The target is the bacterial XisI protein.

Target sequence: MDTRATDREVIEKVLSEYAAIPYAHGNVDTVTVFDRESDHYLLMIVGSENGRRVHGCLVYIDRIGDKIWVQADGTERGMAPALVRAGIPAERIMLAFSSEGAYPYSDVLAA

Starting binder sequence: MPPRLTRRQRRRYRRAARRELRQQGGDPDAEVVAILRARDYVFVLFRDPDGRHAIVTLEVAPDDR

Computed backbone of the complex, before any changes:
């Protein structure tokens, strides 16, 4: 089974859907950054507020080997559930935003 | 879709991002893992020896537009 192309499509679809949610206020954009060659997928917040430059990483996903690593996730509902709904098995999703280490999302579901 | 960065552009943004990371107190041993352009921004991804990531956001220089 060739999962690399499918994984890219799933990740890009999920991030694009989240990026399409409109902001009600401010001069803030959501910028998707998809680099298929390196398998880095980001959802970045960029813009300005009160004359000051504002930027941040809302979501940062890597594909490393056969795993999908969620390196950063500031979404309220969580990227891992969204990725599972879109077709990536929970055991292939690694949560990596804890200083105590990374663990598969399937561990969260088993708890 | 914005054009890919050239080797010369990548070196320039890499140097600028290292300066910015240092000013922010970032790990001096962090390695650049990617230099990605989207719209008028360049994002430089760093990974420190502990496996933590940092992202520096730069604006595309006028000459590179």
């Amino acid at each position: 089974m060739d999962t690399r192309a499918t994984d890219r499509e799933v990740i890009e679809k999920v991030l694009s859907e989240y990026a399409a949610i409109p902001y009600a206020h401010g001069n803030v954009d959501t910028v998707t950054v998809f680099d298929r060659e390196s398998d880095h997928y980001l959802l970045m917040i960029v813009g300005s507020e009160n004359g000051r430059r504002v930027h941040g990483c809302l979501v940062y996903i890597d594909r490393i080997g056969d795993k999908i690593w969620v390196q950063a996730d500031g979404t309220e509902r969580g990227m891992a559930p969204a990725l599972v709904r879109a077709g990536i098995p929970a055991e292939r999703i690694m949560l990596a935003f804890s200083s105590e280490g990374a663990y598969p999302y399937s561990d969260v579901l088993a708890a | 879709m914005p054009p890919r960065l050239t080797r010369r552009q990548r070196r320039r943004y890499r140097r600028a991002a290292r300066r910015e990371l240092r000013q922010q107190g970032g790990d001096p041993d962090a390695e650049v893992v990617a230099i990605l352009r989207a719209r008028d921004y360049v994002f430089v991804l760093f990974r420190d020896p502990d496996g933590r990531h940092a992202i520096v956001t730069l604006e595309v220089a006028p000459d590179d537009r």

The structures and all effects on binding are computed predictions, presumably reasonable but not measured.

## Variant 1: Y41L, I55L

Y41L with I55L gives a predicted loss against the starting design. Binder Tyr41, on the second strand, originally rests on target Val46, and binder Ile55, on the third, on target Met44 and Cys57. Both positions stay hydrophobic, so shape may matter, but the variant cannot be placed reliably and neither mutation can be blamed alone.

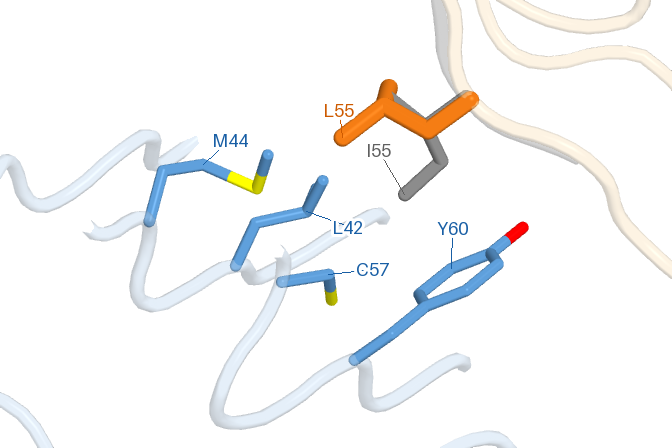
I55L laid onto the earlier pose, with the old side chain gray, the new one orange, and target Leu42, Met44, Cys57 and Tyr60 blue. Throughout, dashed lines are the polar contacts of just the one model drawn; the text counts only contacts that most of the models share.

## Variant 2: L45F, L58A

The variant carrying L45F and L58A is expected to be a weaker binder. Binder Leu45, on the second strand, fits against target His40, Leu42 and Tyr60, while binder Leu58 makes no consistent contact. A phenyl ring might crowd the first site, or alanine might loosen the binder's fold, but there is no dependable pose to decide.

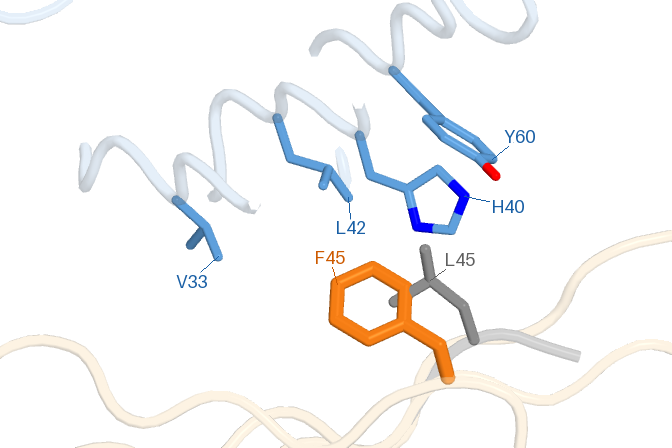
L45F beside target Val33, His40, Leu42 and Tyr60.

## Variant 3: I55V

I55V alone improves predicted binding and becomes the running best. Binder Val55 keeps isoleucine's contacts with target Met44 and Cys57 and adds Tyr60, although binder Ala38 eases away from target Val33. Valine retains the beta branching that suits a strand, and being one carbon smaller may let it settle better on this hydrophobic patch.

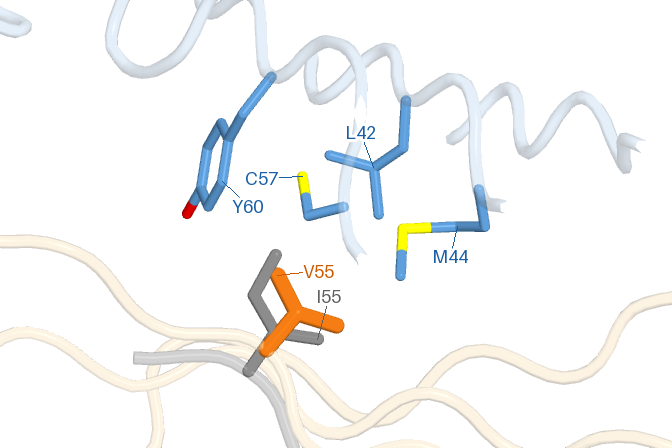
I55V against target Leu42, Met44, Cys57 and Tyr60.

## Variant 4: A34S, T57V

Adding A34S and T57V produces a large predicted loss. In the running best, binder Ala34, on the first strand, only grazes target Asp35 and His40, and binder Thr57, on the third, lies against target His55. One site gains a hydroxyl and the other loses one. No reliable pose emerges, and the old contacts do not explain so large an effect.

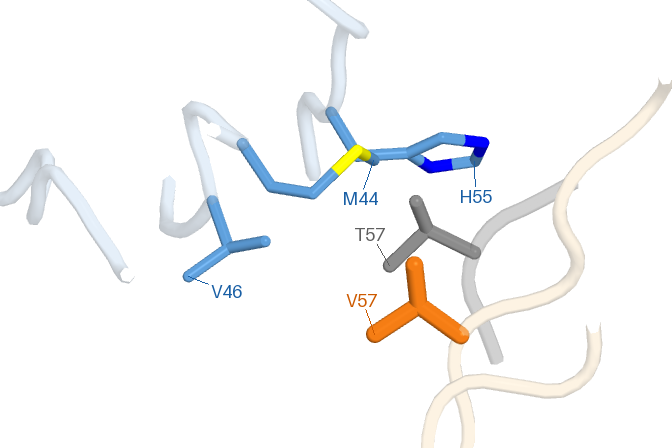
T57V near target Met44, Val46 and His55.

## Variant 5: H53P

H53P is disfavored by the calculation. On the binder's third strand, proline lies against target Tyr60 and Gln71, as histidine does. Binder Arg47 gains a hydrogen bond to target Tyr60 and a salt bridge to Asp62, while binder Val55 loses its Tyr60 contact. That lost packing, or proline's backbone constraint, may outweigh the new polar contacts.

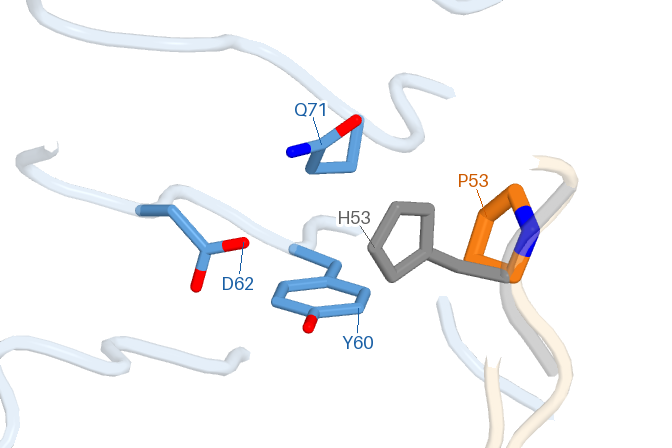
H53P with target Tyr60, Asp62 and Gln71.

## Variant 6: M1R, V33E, A38V, H53P

Together, M1R, V33E, A38V and H53P bring a large predicted gain, and all four join I55V in the running best. On the binder's first strand, Val33 only brushes target His40 and Tyr60, whereas Glu33 leans on His40 and hydrogen bonds to it. Binder Val38 reaches target Val31, which the shorter alanine merely skims.

Binder Pro53 again meets target Tyr60 and Gln71, and the bridge from binder Arg47 to target Asp62 reappears. Binder Arg1 has no lasting contact. Since H53P alone is a predicted loss, the first-strand contacts are a plausible source of the gain, though neither is tested separately.

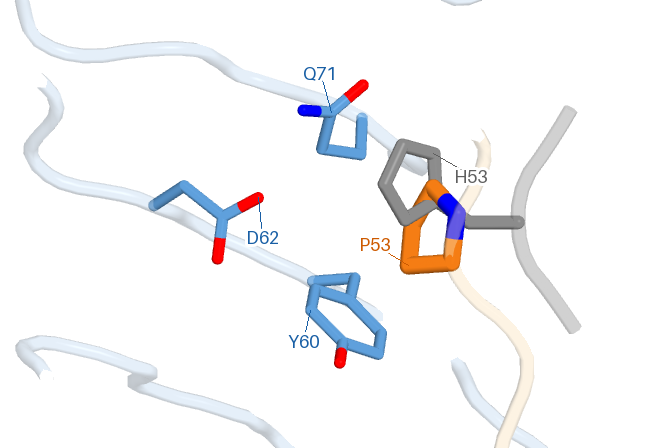
H53P in the combined variant, beside target Tyr60, Asp62 and Gln71.

## Variant 7: L36S, F43Y

With L36S and F43Y, the modelled interaction gets much weaker. Binder Leu36, on the first strand, covers target Val33 and Asp35, and binder Phe43, on the second, sits on target Val33, Met44 and Val46. The variant has no trustworthy pose. Serine removes nonpolar surface and tyrosine may push a hydroxyl into a greasy patch, so either could be costly.

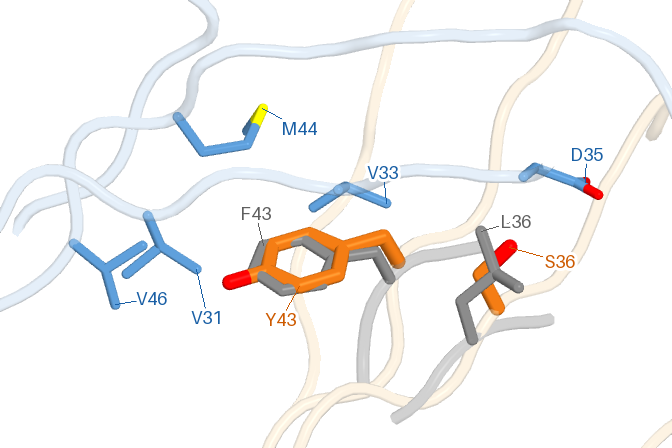
F43Y and L36S with target Val31, Val33, Asp35, Met44 and Val46.

## Variant 8: Y41V, P53Q

Y41V and P53Q sharply reduce predicted binding. Beforehand, binder Tyr41 contacts target Val46, and binder Pro53 contacts target Tyr60 and Gln71. Valine may be too short to stand in for the aromatic ring, and glutamine is more flexible and polar than proline, but the variant's placement is too uncertain to confirm either cause.

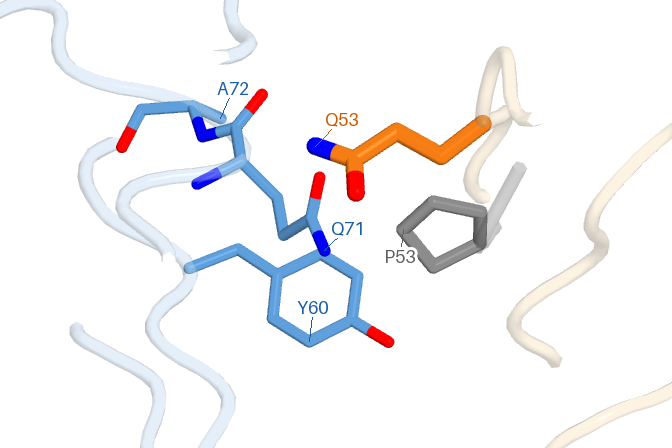
P53Q near target Tyr60, Gln71 and Ala72.

## Variant 9: R39V, F46M

The pair R39V and F46M is strongly disfavored by the calculation. Binder Arg39, in the loop between the first two strands, forms a salt bridge with target Asp29 that valine cannot make. Binder Phe46 hardly reaches target Tyr60, so methionine there might act through the binder's own fold. No convincing complex is found to distinguish these effects.

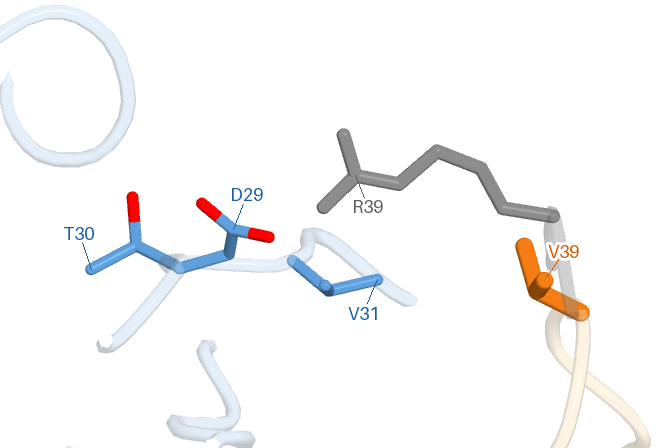
R39V beside target Asp29, Thr30 and Val31.

## Variant 10: P28D, V38T, V55G, T57I

Combining P28D, V38T, V55G and T57I is expected to make a much weaker binder. Binder Pro28 has no regular contact, but binder Val38 meets target Val31, binder Thr57 meets target His55, and binder Val55 now nestles among target Leu42, Met44, Cys57 and Tyr60. Glycine would empty that site and favors strands poorly, making it a natural suspect, although the pose is unresolved and no mutation is isolated.

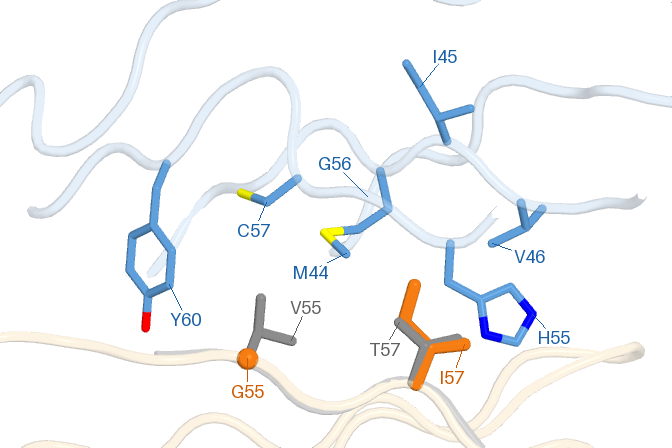
T57I and V55G laid onto the earlier pose, with target Met44, Ile45, Val46, His55, Gly56, Cys57 and Tyr60.

## Variant 11: A34S, T57V

A34S and T57V, applied to the current running best, give a predicted gain and are carried forward. Binder Ser34 hydrogen bonds to target Asp35, which alanine only grazes. Binder Val57 keeps threonine's contact with target His55, with a methyl in place of the hydroxyl, while binder Val55 loses touch with target Tyr60.

The same pair is a large predicted loss in variant 4, so its effect depends on the mutations acquired in variant 6. Perhaps those seat the first strand where serine can use its hydroxyl.

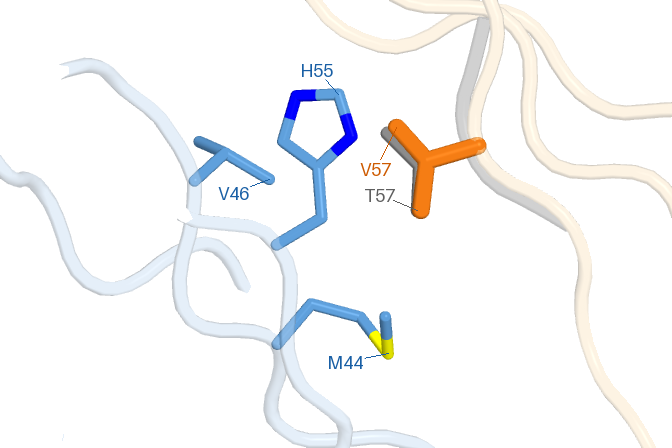
T57V alongside target Met44, Val46 and His55.

## Variant 12: S34A, R37E, V55I, V57T

With S34A, R37E, V55I and V57T, predicted binding is greatly reduced. Binder Ala34 gives up the hydrogen bond to target Asp35, while binder Thr57 still meets target His55 and binder position 37 has no stable contact with either charge. Binder Ile55 adds target Tyr60, and binder Glu33 adds packing against target His40. The extra contacts apparently do not compensate for the three reversions and the charge swap.

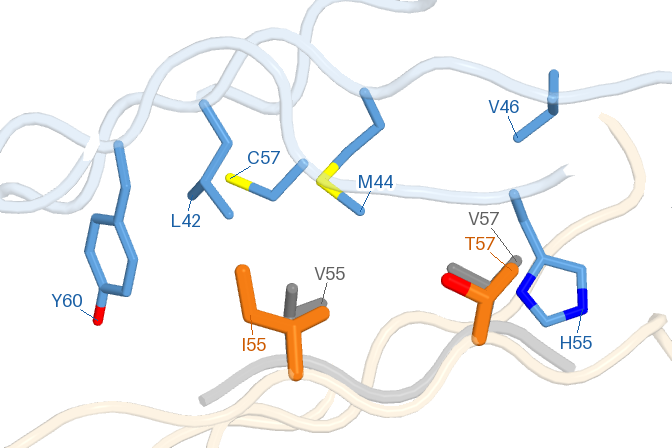
V55I and V57T with target Leu42, Met44, Val46, His55, Cys57 and Tyr60.

## Variant 13: S34H, V57T

S34H with V57T makes the modelled interaction much weaker. The mutations replace binder Ser34, hydrogen bonded to target Asp35, and binder Val57, which lies on target His55. Histidine may be too bulky for serine's place, but the variant has no dependable pose and the return to threonine could also contribute.

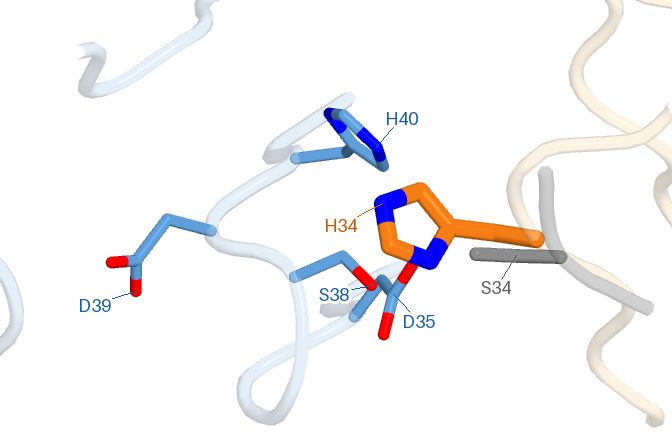
S34H laid onto the earlier pose, near target Asp35, Ser38, Asp39 and His40.

## Variant 14: E33M, L45E, G51A, R52L

The set E33M, L45E, G51A and R52L leads to a large predicted loss. Binder Glu33 hydrogen bonds to target His40, and binder Leu45 lies against His40 and Leu42. Binder Gly51 and Arg52 only skim target Gln71 and Ala96, respectively. The new placement is uncertain, but losing a polar partner for His40 and putting a charge beside target Leu42 are both plausible costs.

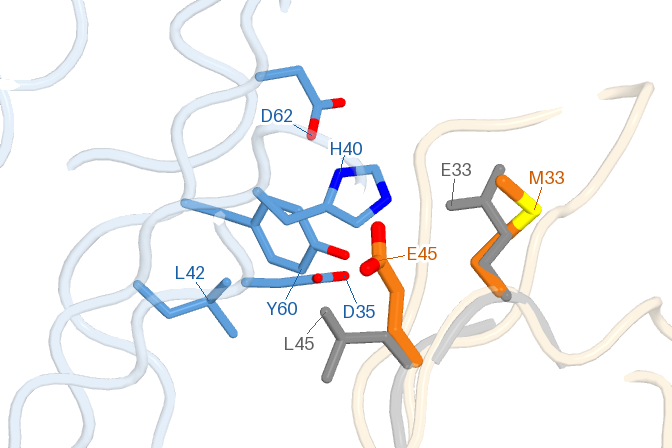
L45E and E33M laid onto the earlier pose, with target Asp35, His40, Leu42, Tyr60 and Asp62.

## Variant 15: Q23R, D48N, P53H, V55I

Q23R, D48N, P53H and V55I are together heavily disfavored by the calculation. Binder positions 23 and 48 make no persistent contact before or after. Binder His53 hydrogen bonds to target His40 and Tyr60 but lacks proline's contact with Gln71. Binder Ile55 keeps valine's packing and adds a backbone hydrogen bond to target His55, and binder Tyr41 gains a hydrogen bond to target Asp29 and contact with Val31.

However, binder Leu45 leaves target Leu42, and binder Arg47 loses its bridge to target Asp62. These losses may matter more than the new hydrogen bonds, which must compete with water.

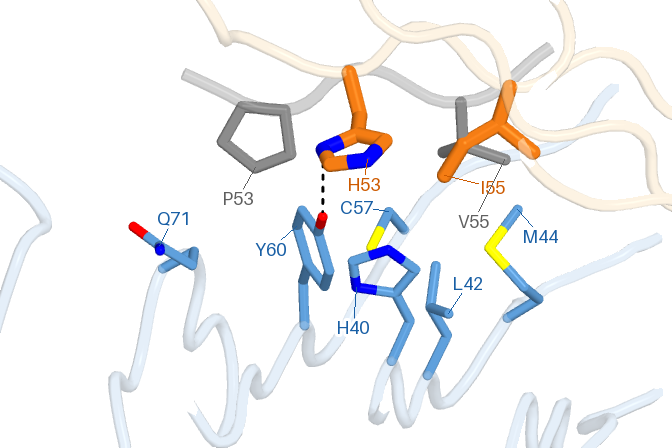
V55I and P53H with target His40, Leu42, Met44, Cys57, Tyr60 and Gln71.

## Variant 16: L36R

L36R alone is expected to give a much weaker binder. Binder Arg36 keeps leucine's contacts with target Val33 and Asp35 and adds a salt bridge to Asp35, while binder Glu33 gains packing against target His40. The contacts do not explain the result. Possibly a long, charged side chain covers target Val33 less well than compact leucine.

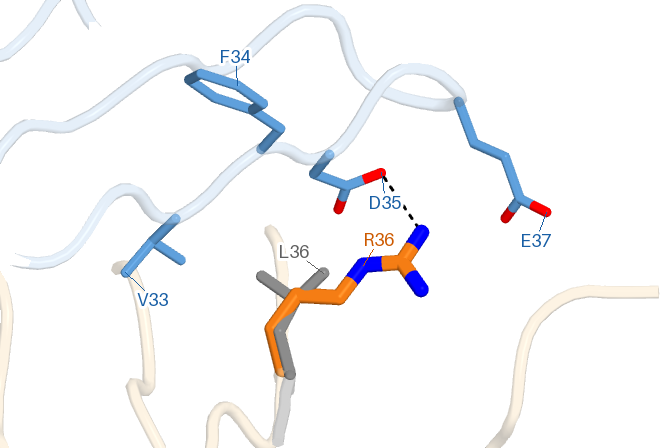
L36R beside target Val33, Phe34, Asp35 and Glu37.

## Variant 17: E33Y, L45I, R47Y, R52Y

Introducing E33Y, L45I, R47Y and R52Y reduces predicted binding severely. Tyrosines replace binder Glu33, which hydrogen bonds to target His40, binder Arg47, which pairs with target Asp62, and binder Arg52, which brushes target Ala96. Isoleucine reshapes the side chain facing target His40 and Leu42. Removing the charged partners probably hurts, though no reliable pose supports this.

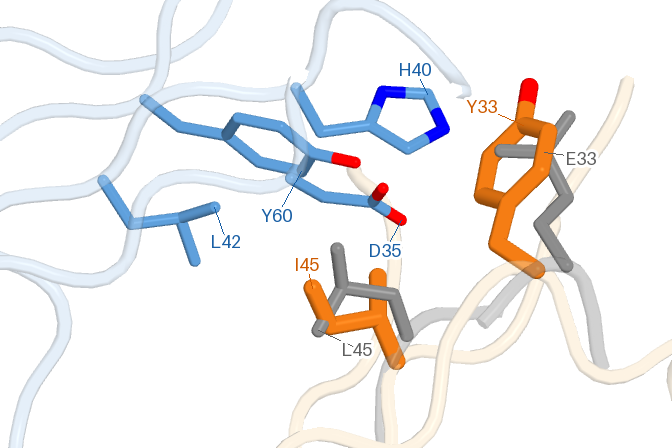
L45I and E33Y near target Asp35, His40, Leu42 and Tyr60.

## Variant 18: L45H

L45H by itself causes a large predicted loss. Binder Leu45 sits against target His40 and Leu42, and with histidine there the binder no longer docks convincingly. A polar ring seems ill suited to this site. A preference for leucine also fits the variants carrying phenylalanine, glutamate or isoleucine here, although each has other mutations.

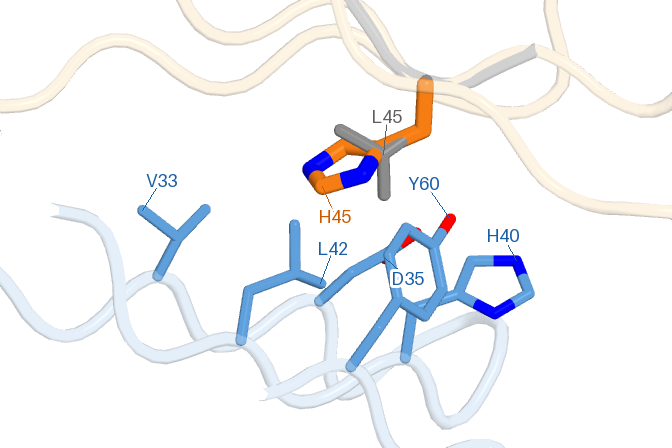
L45H laid onto the earlier pose, with target Val33, Asp35, His40, Leu42 and Tyr60.

## What the predictions favor

The overall best is variant 11, carrying M1R, V33E, A34S, A38V, H53P, I55V and T57V. Its interface is modelled with confidence, and it is expected to be a much stronger binder than the start.

Final binder sequence: RPPRLTRRQRRRYRRAARRELRQQGGDPDAEVESILRVRDYVFVLFRDPDGRPAVVVLEVAPDDR

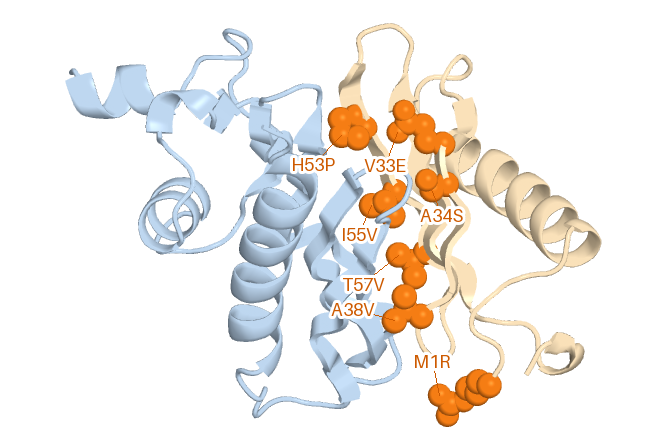
The final complex, with the target pale blue, the binder pale orange and the side chains that differ from the start as orange spheres.

The predictions favor binder strands that lay closely fitting, mostly nonpolar side chains across the target's strands. Binder Leu36, Val38, Tyr41 and Phe43 cover the patch formed by target Val31, Val33, Met44 and Val46. Binder Leu45 meets target His40 and Leu42, binder Val55 fits target Leu42, Met44 and Cys57, and binder Val57 rests on target His55.

Around them, the favored design has matched polar partners. Binder Glu33 and Ser34 hydrogen bond to target His40 and Asp35, and binder Arg39, Arg47 and Glu59 pair with target Asp29, Asp62 and Arg53, respectively. Binder Pro53, against target Tyr60 and Gln71, is favored only alongside other mutations, as is the binder's Ser34 and Val57 pair.

The clearest things to avoid in the binder are arginine at 36, histidine at 45 and isoleucine in place of valine at 55. Combined mutations also argue, less directly, against shrinking the packing residues or removing the charged partners. Added hydrogen bonds or salt bridges do not by themselves ensure a predicted gain.